Researcher: The target is a type II toxin-antitoxin system VapC family toxin from Acidocella sp.

Target sequence: MVLLDTPSLLWWINRDNKLSPRALGAIEAERPGGEIIVSTLSAYQIARWVHEGRLELSMSPADWFARLQAAPEITLAPIDAPLALQAAPLPLAHAAARLLIAQARRLNCPLITQNPALAGAGLAKIIW

Starting nanobody, numbered sequentially: QVQLVESGGGLVQAGDSLRLSCAASGLTISNYFLGWFRQAPGREREFVASISRSGKTYYGTDSVKGRFAISRDNAKNTMYLQMNSLKPEDTAVYYCAAGRYAINEGSYDYWGQGTQVTVSS

This is the structural model for those sequences.
Amino acid sequence: MVLLDTPSLLWWINRDNKLSPRALGAIEAERPGGEIIVSTLSAYQIARWVHEGRLELSMSPADWFARLQAAPEITLAPIDAPLALQAAPLPLAHAAARLLIAQARRLNCPLITQNPALAGAGLAKIIW
Amino acid sequence: QVQLVESGGGLVQAGDSLRLSCAASGLTISNYFLGWFRQAPGREREFVASISRSGKTYYGTDSVKGRFAISRDNAKNTMYLQMNSLKPEDTAVYYCAAGRYAINEGSYDYWGQGTQVTVSS
């Protein structure tokens, strides 16, 4: 399985060449097993970015995420209180990054991210 | 060939105003999110402002939001940054950018070469 950060999810869905060949290959390898993992944090981030005018979708964020969730290759990973408690002490500047690393560690899977702060932190396995 | 070219930078006094322009060629800005970034010497590039295709604006900090205004003129293929009440901490090289999204620095596909803004105390 692989866990996607939200920019990687958007690039993958939109077939954007910003997604590196290595990241794309790792994601596509998990398609048959339905083990492309998307955090529910991504629903929050997408809704925030649309509200802020930093992202535009062809439909509401709720409808967009419902279509994503219905895809057989996608598995959602929820955020719960134990995960939040595990994330809080991580030495990262942003809450979203702490939560995502904690989630990758709970799942024991690689995180697909271009974010250099995460790639350099040594806190989880990163694919890019 | 895509080009973004900034102009309007210079040396000004604290409290002055400047208007930066970014002229685009080789792309149609109406199809893009547009943004301004800045980089002071020895510091990482930081986000200043963005404007969506529909004209919705977003600002990096509250201190910028009250003083700076991003705009776009799709007919002239040009974007602007109006900077009012300038402070010495606004001193930086300012870059314009265009991309599919405005969610992070990596979402921008095209970048200008930058224009220097220097604000003396």

Modeller: All the structures and binding outcomes here are computed predictions, not experimental measurements.

Researcher: The first step is Arg100→Tyr/Ala102→Gln, in the nanobody's CDR3. Arg100 grazes target Asp16, while Ala102 rests against target Arg54 and hydrogen-bonds to it through its backbone. Is this predicted to be neutral for binding?

Modeller: No, it's very detrimental, and no reliable pose emerges. Glutamine may crowd the close backbone approach to target Arg54, though either change could be responsible.

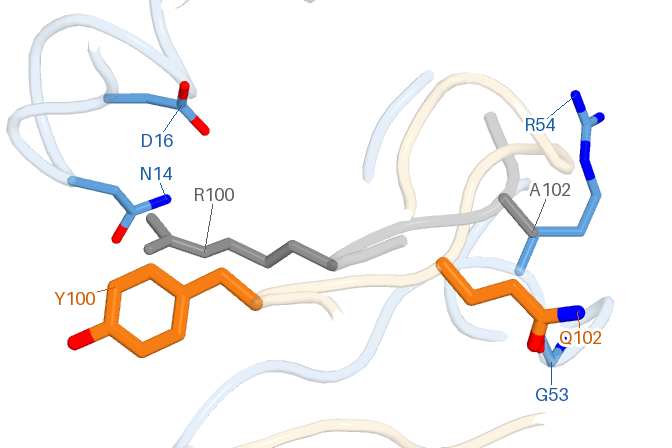
Arg100→Tyr/Ala102→Gln near target Asp16 and Arg54, with old side chains gray, new ones orange and target residues blue. Only one of the repeated predictions is pictured each time, with dashes for its possible hydrogen bonds; a bond that most other predictions lack is treated as absent in the text.

Researcher: Take Tyr58→Phe/Tyr101→His. Tyr58, in CDR2, lies against target Glu52 and Arg54. Tyr101 hydrogen-bonds to target Asn14 and touches Leu55. Is this a predicted improvement or regression?

Modeller: An improvement, and it becomes the reference. Phe58 keeps both contacts, while His101 retains target Leu55 but loses the Asn14 bond. That bond and the hydroxyl at 58 seem dispensable, but the contacts don't explain the gain.

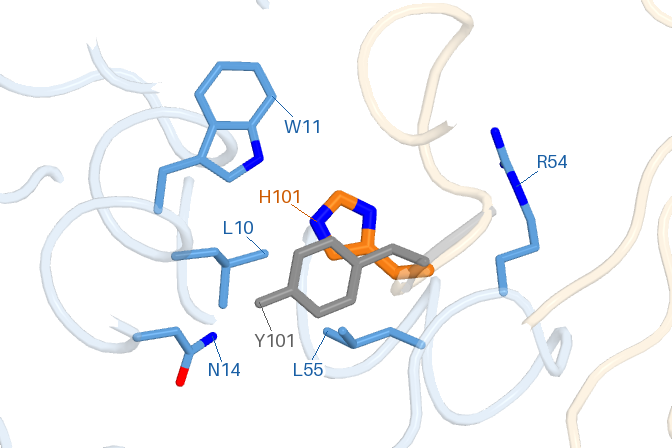
Tyr101→His near target Asn14 and Leu55.

Researcher: With Phe58→Leu/Ile103→Lys, would predicted binding stay the same? Phe58 meets target Glu52 and Arg54. Ile103, in CDR3, nestles against target Pro7, Trp49 and Arg54, with a backbone hydrogen bond to that arginine.

Modeller: No, it would fall sharply, with no dependable pose. Lysine plausibly puts a positive charge into a greasy patch beside an arginine, and leucine also removes the ring at 58.

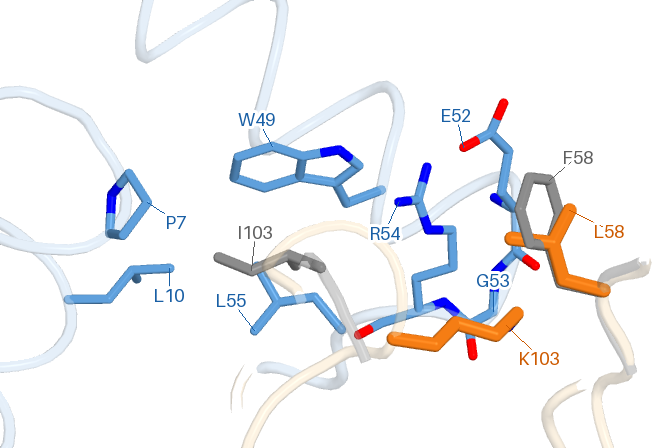
Phe58→Leu/Ile103→Lys overlaid on the reference pose, near target Trp49, Glu52 and Arg54.

Researcher: Ser54, in CDR2, hydrogen-bonds to target Glu56. Does Ser54→Arg gain or lose predicted affinity?

Modeller: Neither; it is about conserved, so the reference stands. The arginine lies against target Glu56, forming a salt bridge and a backbone hydrogen bond. The extra charge may add little because the nanobody's Arg53 already pairs with that glutamate.

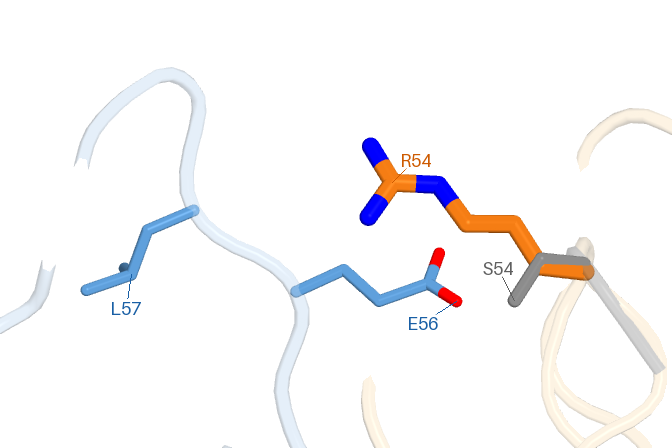
Ser54→Arg beside target Glu56 and Leu57.

Researcher: His101 touches target Leu55, and Ala102 holds target Arg54. Is His101→Ile/Ala102→Gly neutral in the predictions?

Modeller: No, it's strongly detrimental, leaving no trustworthy pose. Glycine could loosen the backbone that grips the arginine, or branched isoleucine could fit poorly next door.

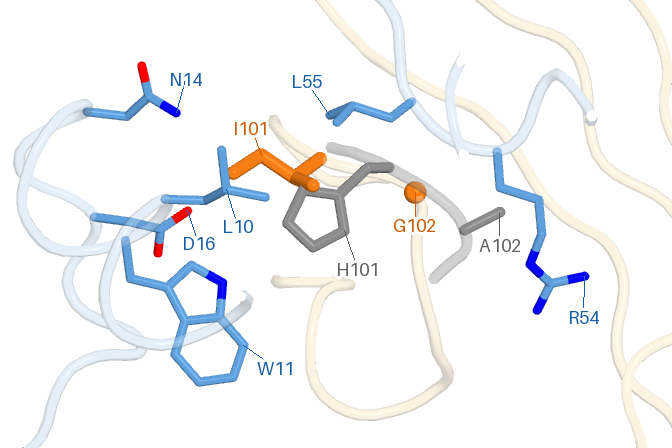
His101→Ile/Ala102→Gly near target Arg54 and Leu55.

Researcher: Consider Phe33→Tyr/Ile103→Thr. Phe33, in CDR1, covers target Arg54, Leu55 and Glu56, and Ile103 sits against target Pro7, Trp49 and Arg54. Is modelled binding better or worse?

Modeller: Much worse, and the complex can't be modelled with confidence. Both changes add a hydroxyl to a nonpolar side chain, and burying one without a partner could be costly.

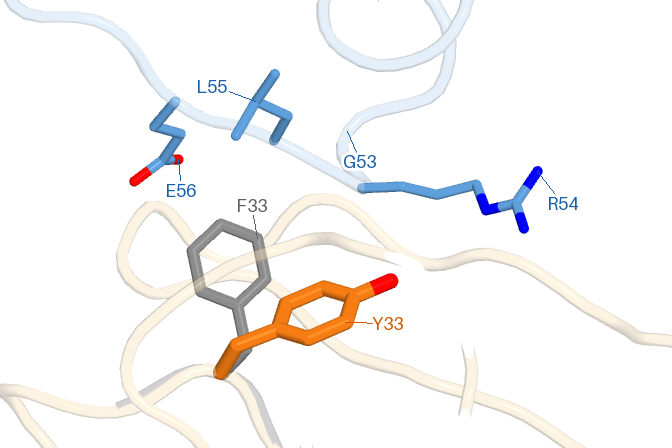
Phe33→Tyr overlaid on the reference pose, beside target Arg54, Leu55 and Glu56.

Researcher: His101 leans on target Leu55. If His101→Ser were the only difference, would predicted binding hold steady?

Modeller: No, it would increase, and this becomes the reference. Ser101 only skims target Arg54 and Leu55, but the nanobody's Ile103 now reaches Leu55. A small residue at 101 probably lets the loop settle better.

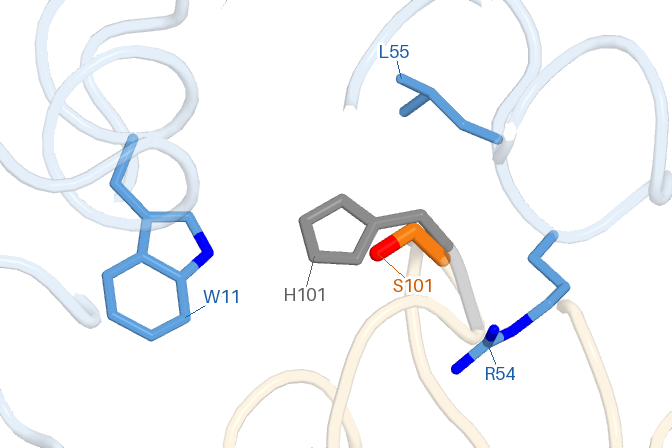
His101→Ser near target Arg54 and Leu55.

Researcher: Does Phe33→Gln/Ser52→Ala gain or lose predicted affinity? Phe33 spans target Arg54 to Glu56, and Ser52, in CDR2, only brushes target Gly53 and Glu56 in this reference.

Modeller: It loses a great deal, and no convincing pose remains. Giving up the broad aromatic face is a likely cause, although the serine's hydroxyl disappears too.

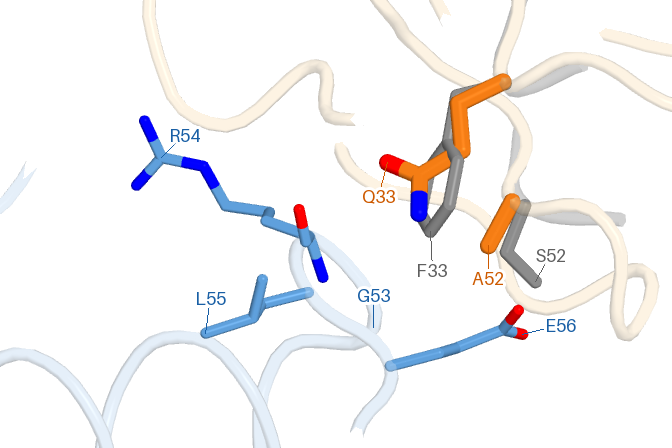
Phe33→Gln/Ser52→Ala overlaid on the reference pose, along target Gly53 to Glu56.

Researcher: Phe58 rests on target Glu52 and Arg54, and Ser101 skims target Arg54 and Leu55. Is Phe58→Arg/Ser101→Thr expected to be neutral?

Modeller: No, it's detrimental. Arg58 keeps both contacts but brings its positive charge close to target Arg54. Thr101 presses on target Leu55, while Ile103 loses target Leu55 and Pro7. Repulsion and a displaced loop may both contribute.

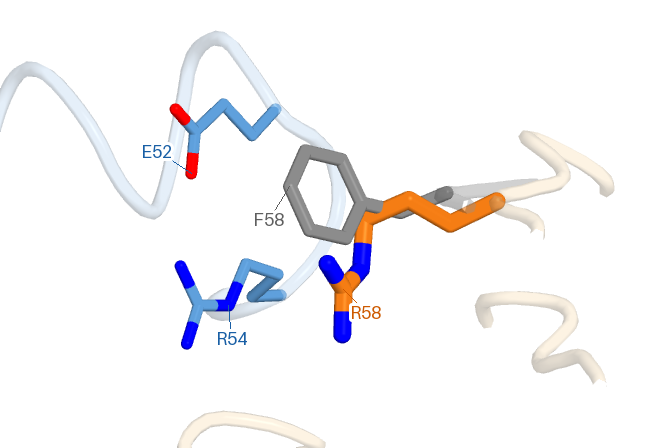
Phe58→Arg beside target Glu52 and Arg54.

Researcher: Now Gly106→Ser/Ser107→Tyr, in CDR3. Both original residues lightly touch target Trp11 and Lys18, and Gly106 also grazes target Gln114. Is that a predicted improvement or regression?

Modeller: A large regression, without a credible pose. There may be too little room for tyrosine, or serine may suit the tryptophan's surface poorly.

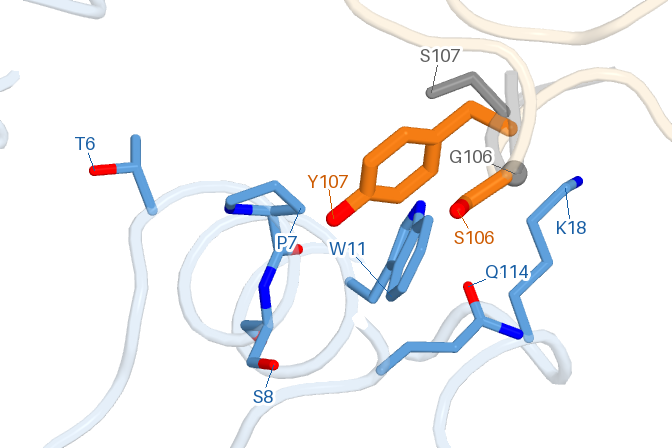
Gly106→Ser/Ser107→Tyr overlaid on the reference pose, near target Trp11, Lys18 and Gln114.

Researcher: Would Gly106→Ala/Tyr108→Phe leave predicted binding unchanged? Gly106 grazes target Trp11, Lys18 and Gln114, and Tyr108, also in CDR3, just reaches Lys18.

Modeller: No, it would increase, making this the reference. Ala106 sits against target Trp11, Phe108 has no lasting target contact, and Ser54 gains a backbone hydrogen bond to target Glu56. A methyl group on the tryptophan ring is a plausible benefit, though Phe108 could help by shaping the loop.

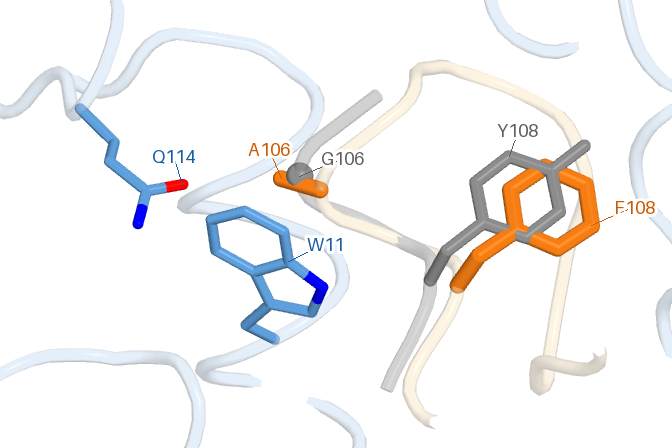
Gly106→Ala/Tyr108→Phe with target Trp11 and Gln114.

Researcher: Does Phe58→Arg/Ser101→Phe gain or lose modelled affinity? Phe58 still meets target Glu52 and Arg54, and Ser101 scarcely touches target Arg54 and Leu55.

Modeller: It loses heavily. Arg58 again sits near the like charge of target Arg54, now without touching Glu52. Phe101 contacts target Leu10 and Leu55, but Ile103 loses Leu55 and Ala102 no longer packs against Arg54. Bulk at 101 may displace its neighbours, on top of the repulsion.

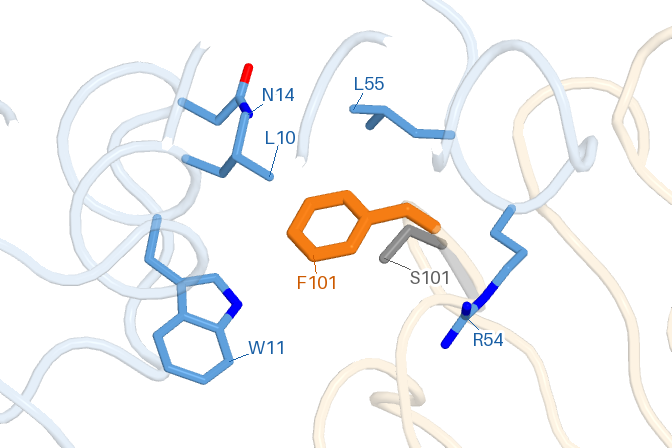
Ser101→Phe near target Leu10, Arg54 and Leu55.

Researcher: Is Phe58→Lys/Ile103→Val predicted to be neutral? Phe58 lies on target Glu52 and Arg54. Ile103 contacts target Pro7, Trp49 and Leu55, with its backbone bonded to Arg54.

Modeller: No, it's highly detrimental. Lys58 forms a salt bridge with target Glu52 and still touches Arg54, while the shorter Val103 loses only target Pro7. The new ion pair apparently cannot offset the missing ring, the looser hydrophobic fit, or both.

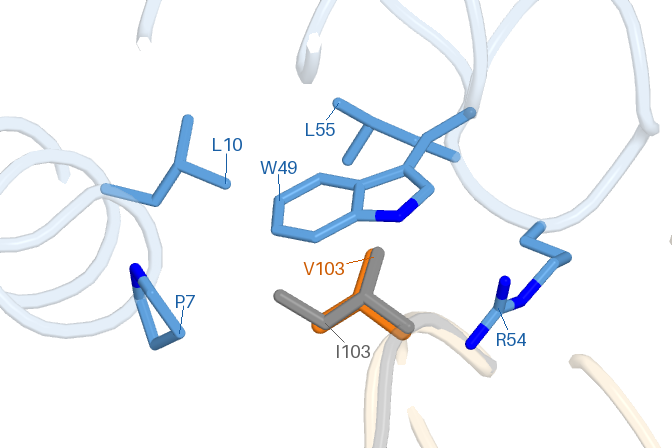
Ile103→Val near target Pro7, Trp49 and Leu55.

Researcher: Take Phe58→Met/Asp109→Tyr. Phe58 contacts target Glu52 and Arg54, and Asp109, in CDR3, makes a salt bridge with target Lys18. Does predicted binding improve or regress?

Modeller: It regresses badly. Met58 keeps both contacts, though the nanobody's Lys56 slips off target Glu52. Tyr109 hydrogen-bonds to target Asp16 and lies against Lys18, which gains a bond to the Ala106 backbone. These seem poor substitutes for the salt bridge, and flexible methionine may also cost something.

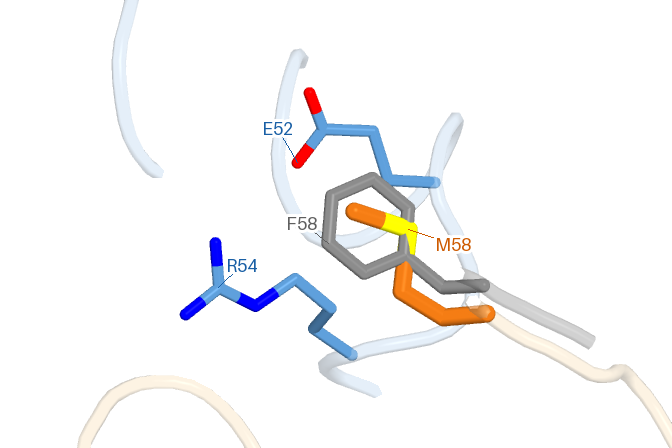
Phe58→Met beside target Glu52 and Arg54.

Researcher: Lys56, in CDR2, hydrogen-bonds to the backbone of target His51 and lies along Glu52 and Gly53. Ala102 holds target Arg54. With Lys56→Thr/Ala102→Gln, would expected binding stay the same?

Modeller: No, it would drop steeply, with no reliable pose. Threonine is probably too short to reach target His51. Glutamine at 102 also featured in an earlier steep loss, but never appears alone.

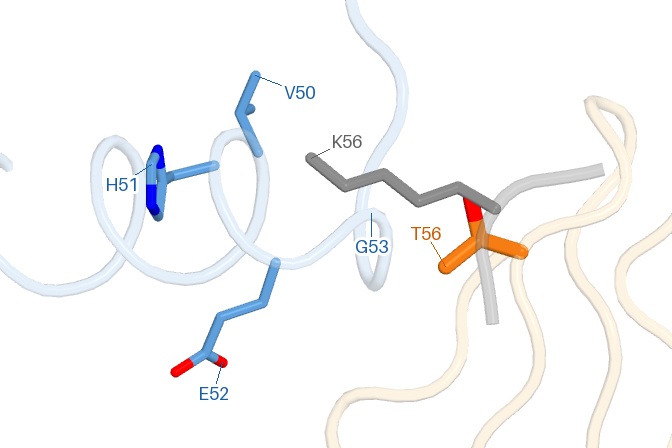
Lys56→Thr near target His51, Glu52 and Gly53.

Researcher: Does Phe58→Tyr/Ile103→Trp gain or lose predicted affinity? Phe58 rests on target Glu52 and Arg54, and Ile103 on target Pro7, Trp49 and Leu55.

Modeller: It loses a lot. Tyr58 keeps the same contacts, and Trp103 adds target Leu10, Trp11 and another backbone bond with Arg54. The backbones of Ala106 and Ser107 bond to target Lys18, but Ser52 and Ser54 lose their hydrogen bonds to target Glu56. The large ring may shift the nanobody, gaining CDR3 contacts at the expense of CDR2.

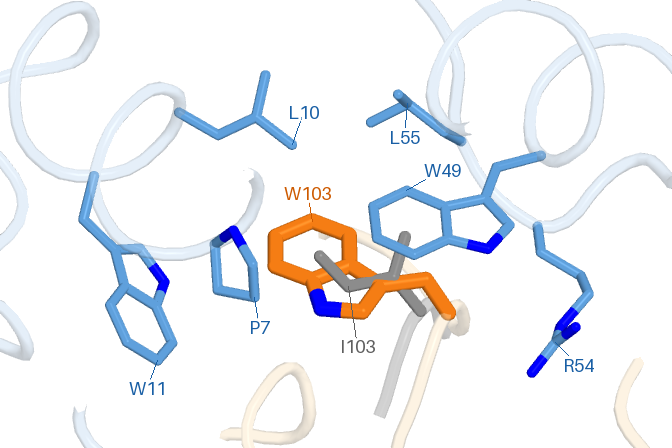
Ile103→Trp among target Pro7, Leu10, Trp11, Trp49 and Leu55.

Researcher: Which design comes out best overall?

Modeller: The one carrying Tyr58→Phe/Tyr101→Ser/Gly106→Ala/Tyr108→Phe. It is predicted to bind far better than the starting nanobody, with a confidently modelled interface.

Its sequence is: QVQLVESGGGLVQAGDSLRLSCAASGLTISNYFLGWFRQAPGREREFVASISRSGKTFYGTDSVKGRFAISRDNAKNTMYLQMNSLKPEDTAVYYCAAGRSAINEASFDYWGQGTQVTVSS

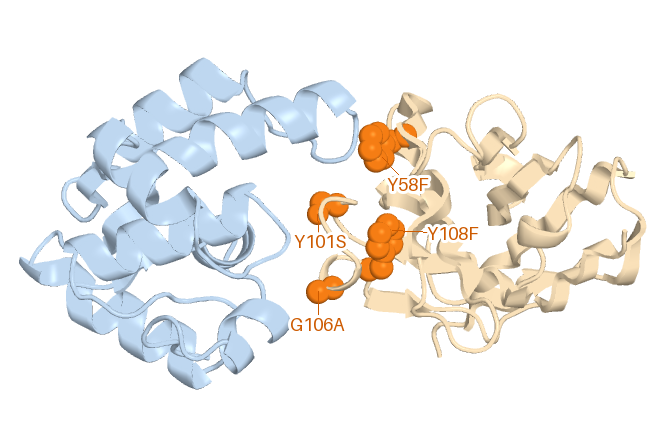
The whole final complex, with the target pale blue, the nanobody pale orange and side chains that differ from the start as orange spheres.

Researcher: What does this target want from a binder?

Modeller: The predictions favor a close grip on the target loop from Gly53 to Glu56. Nanobody Phe33 covers it, Ala102 and Ile103 hydrogen-bond to target Arg54 through their backbones, and Ser52, Arg53 and Ser54 supply polar partners for target Glu56. Long Lys56 reaches the backbone of target His51, and acidic Asp109 pairs with target Lys18.

They also favor an uncharged aromatic ring at 58 against target Glu52 and Arg54, a medium-sized hydrophobic residue at 103 against target Pro7, Trp49 and Leu55, a small serine at 101, and alanine at 106 against target Trp11.

They argue against positive charge at 58, bulk at 101, and replacing Phe33, Ala102 or Ile103, even when new contacts appear. Only the serine at 101 is an isolated gain, so the other preferences are inferences from paired changes and modelled contacts.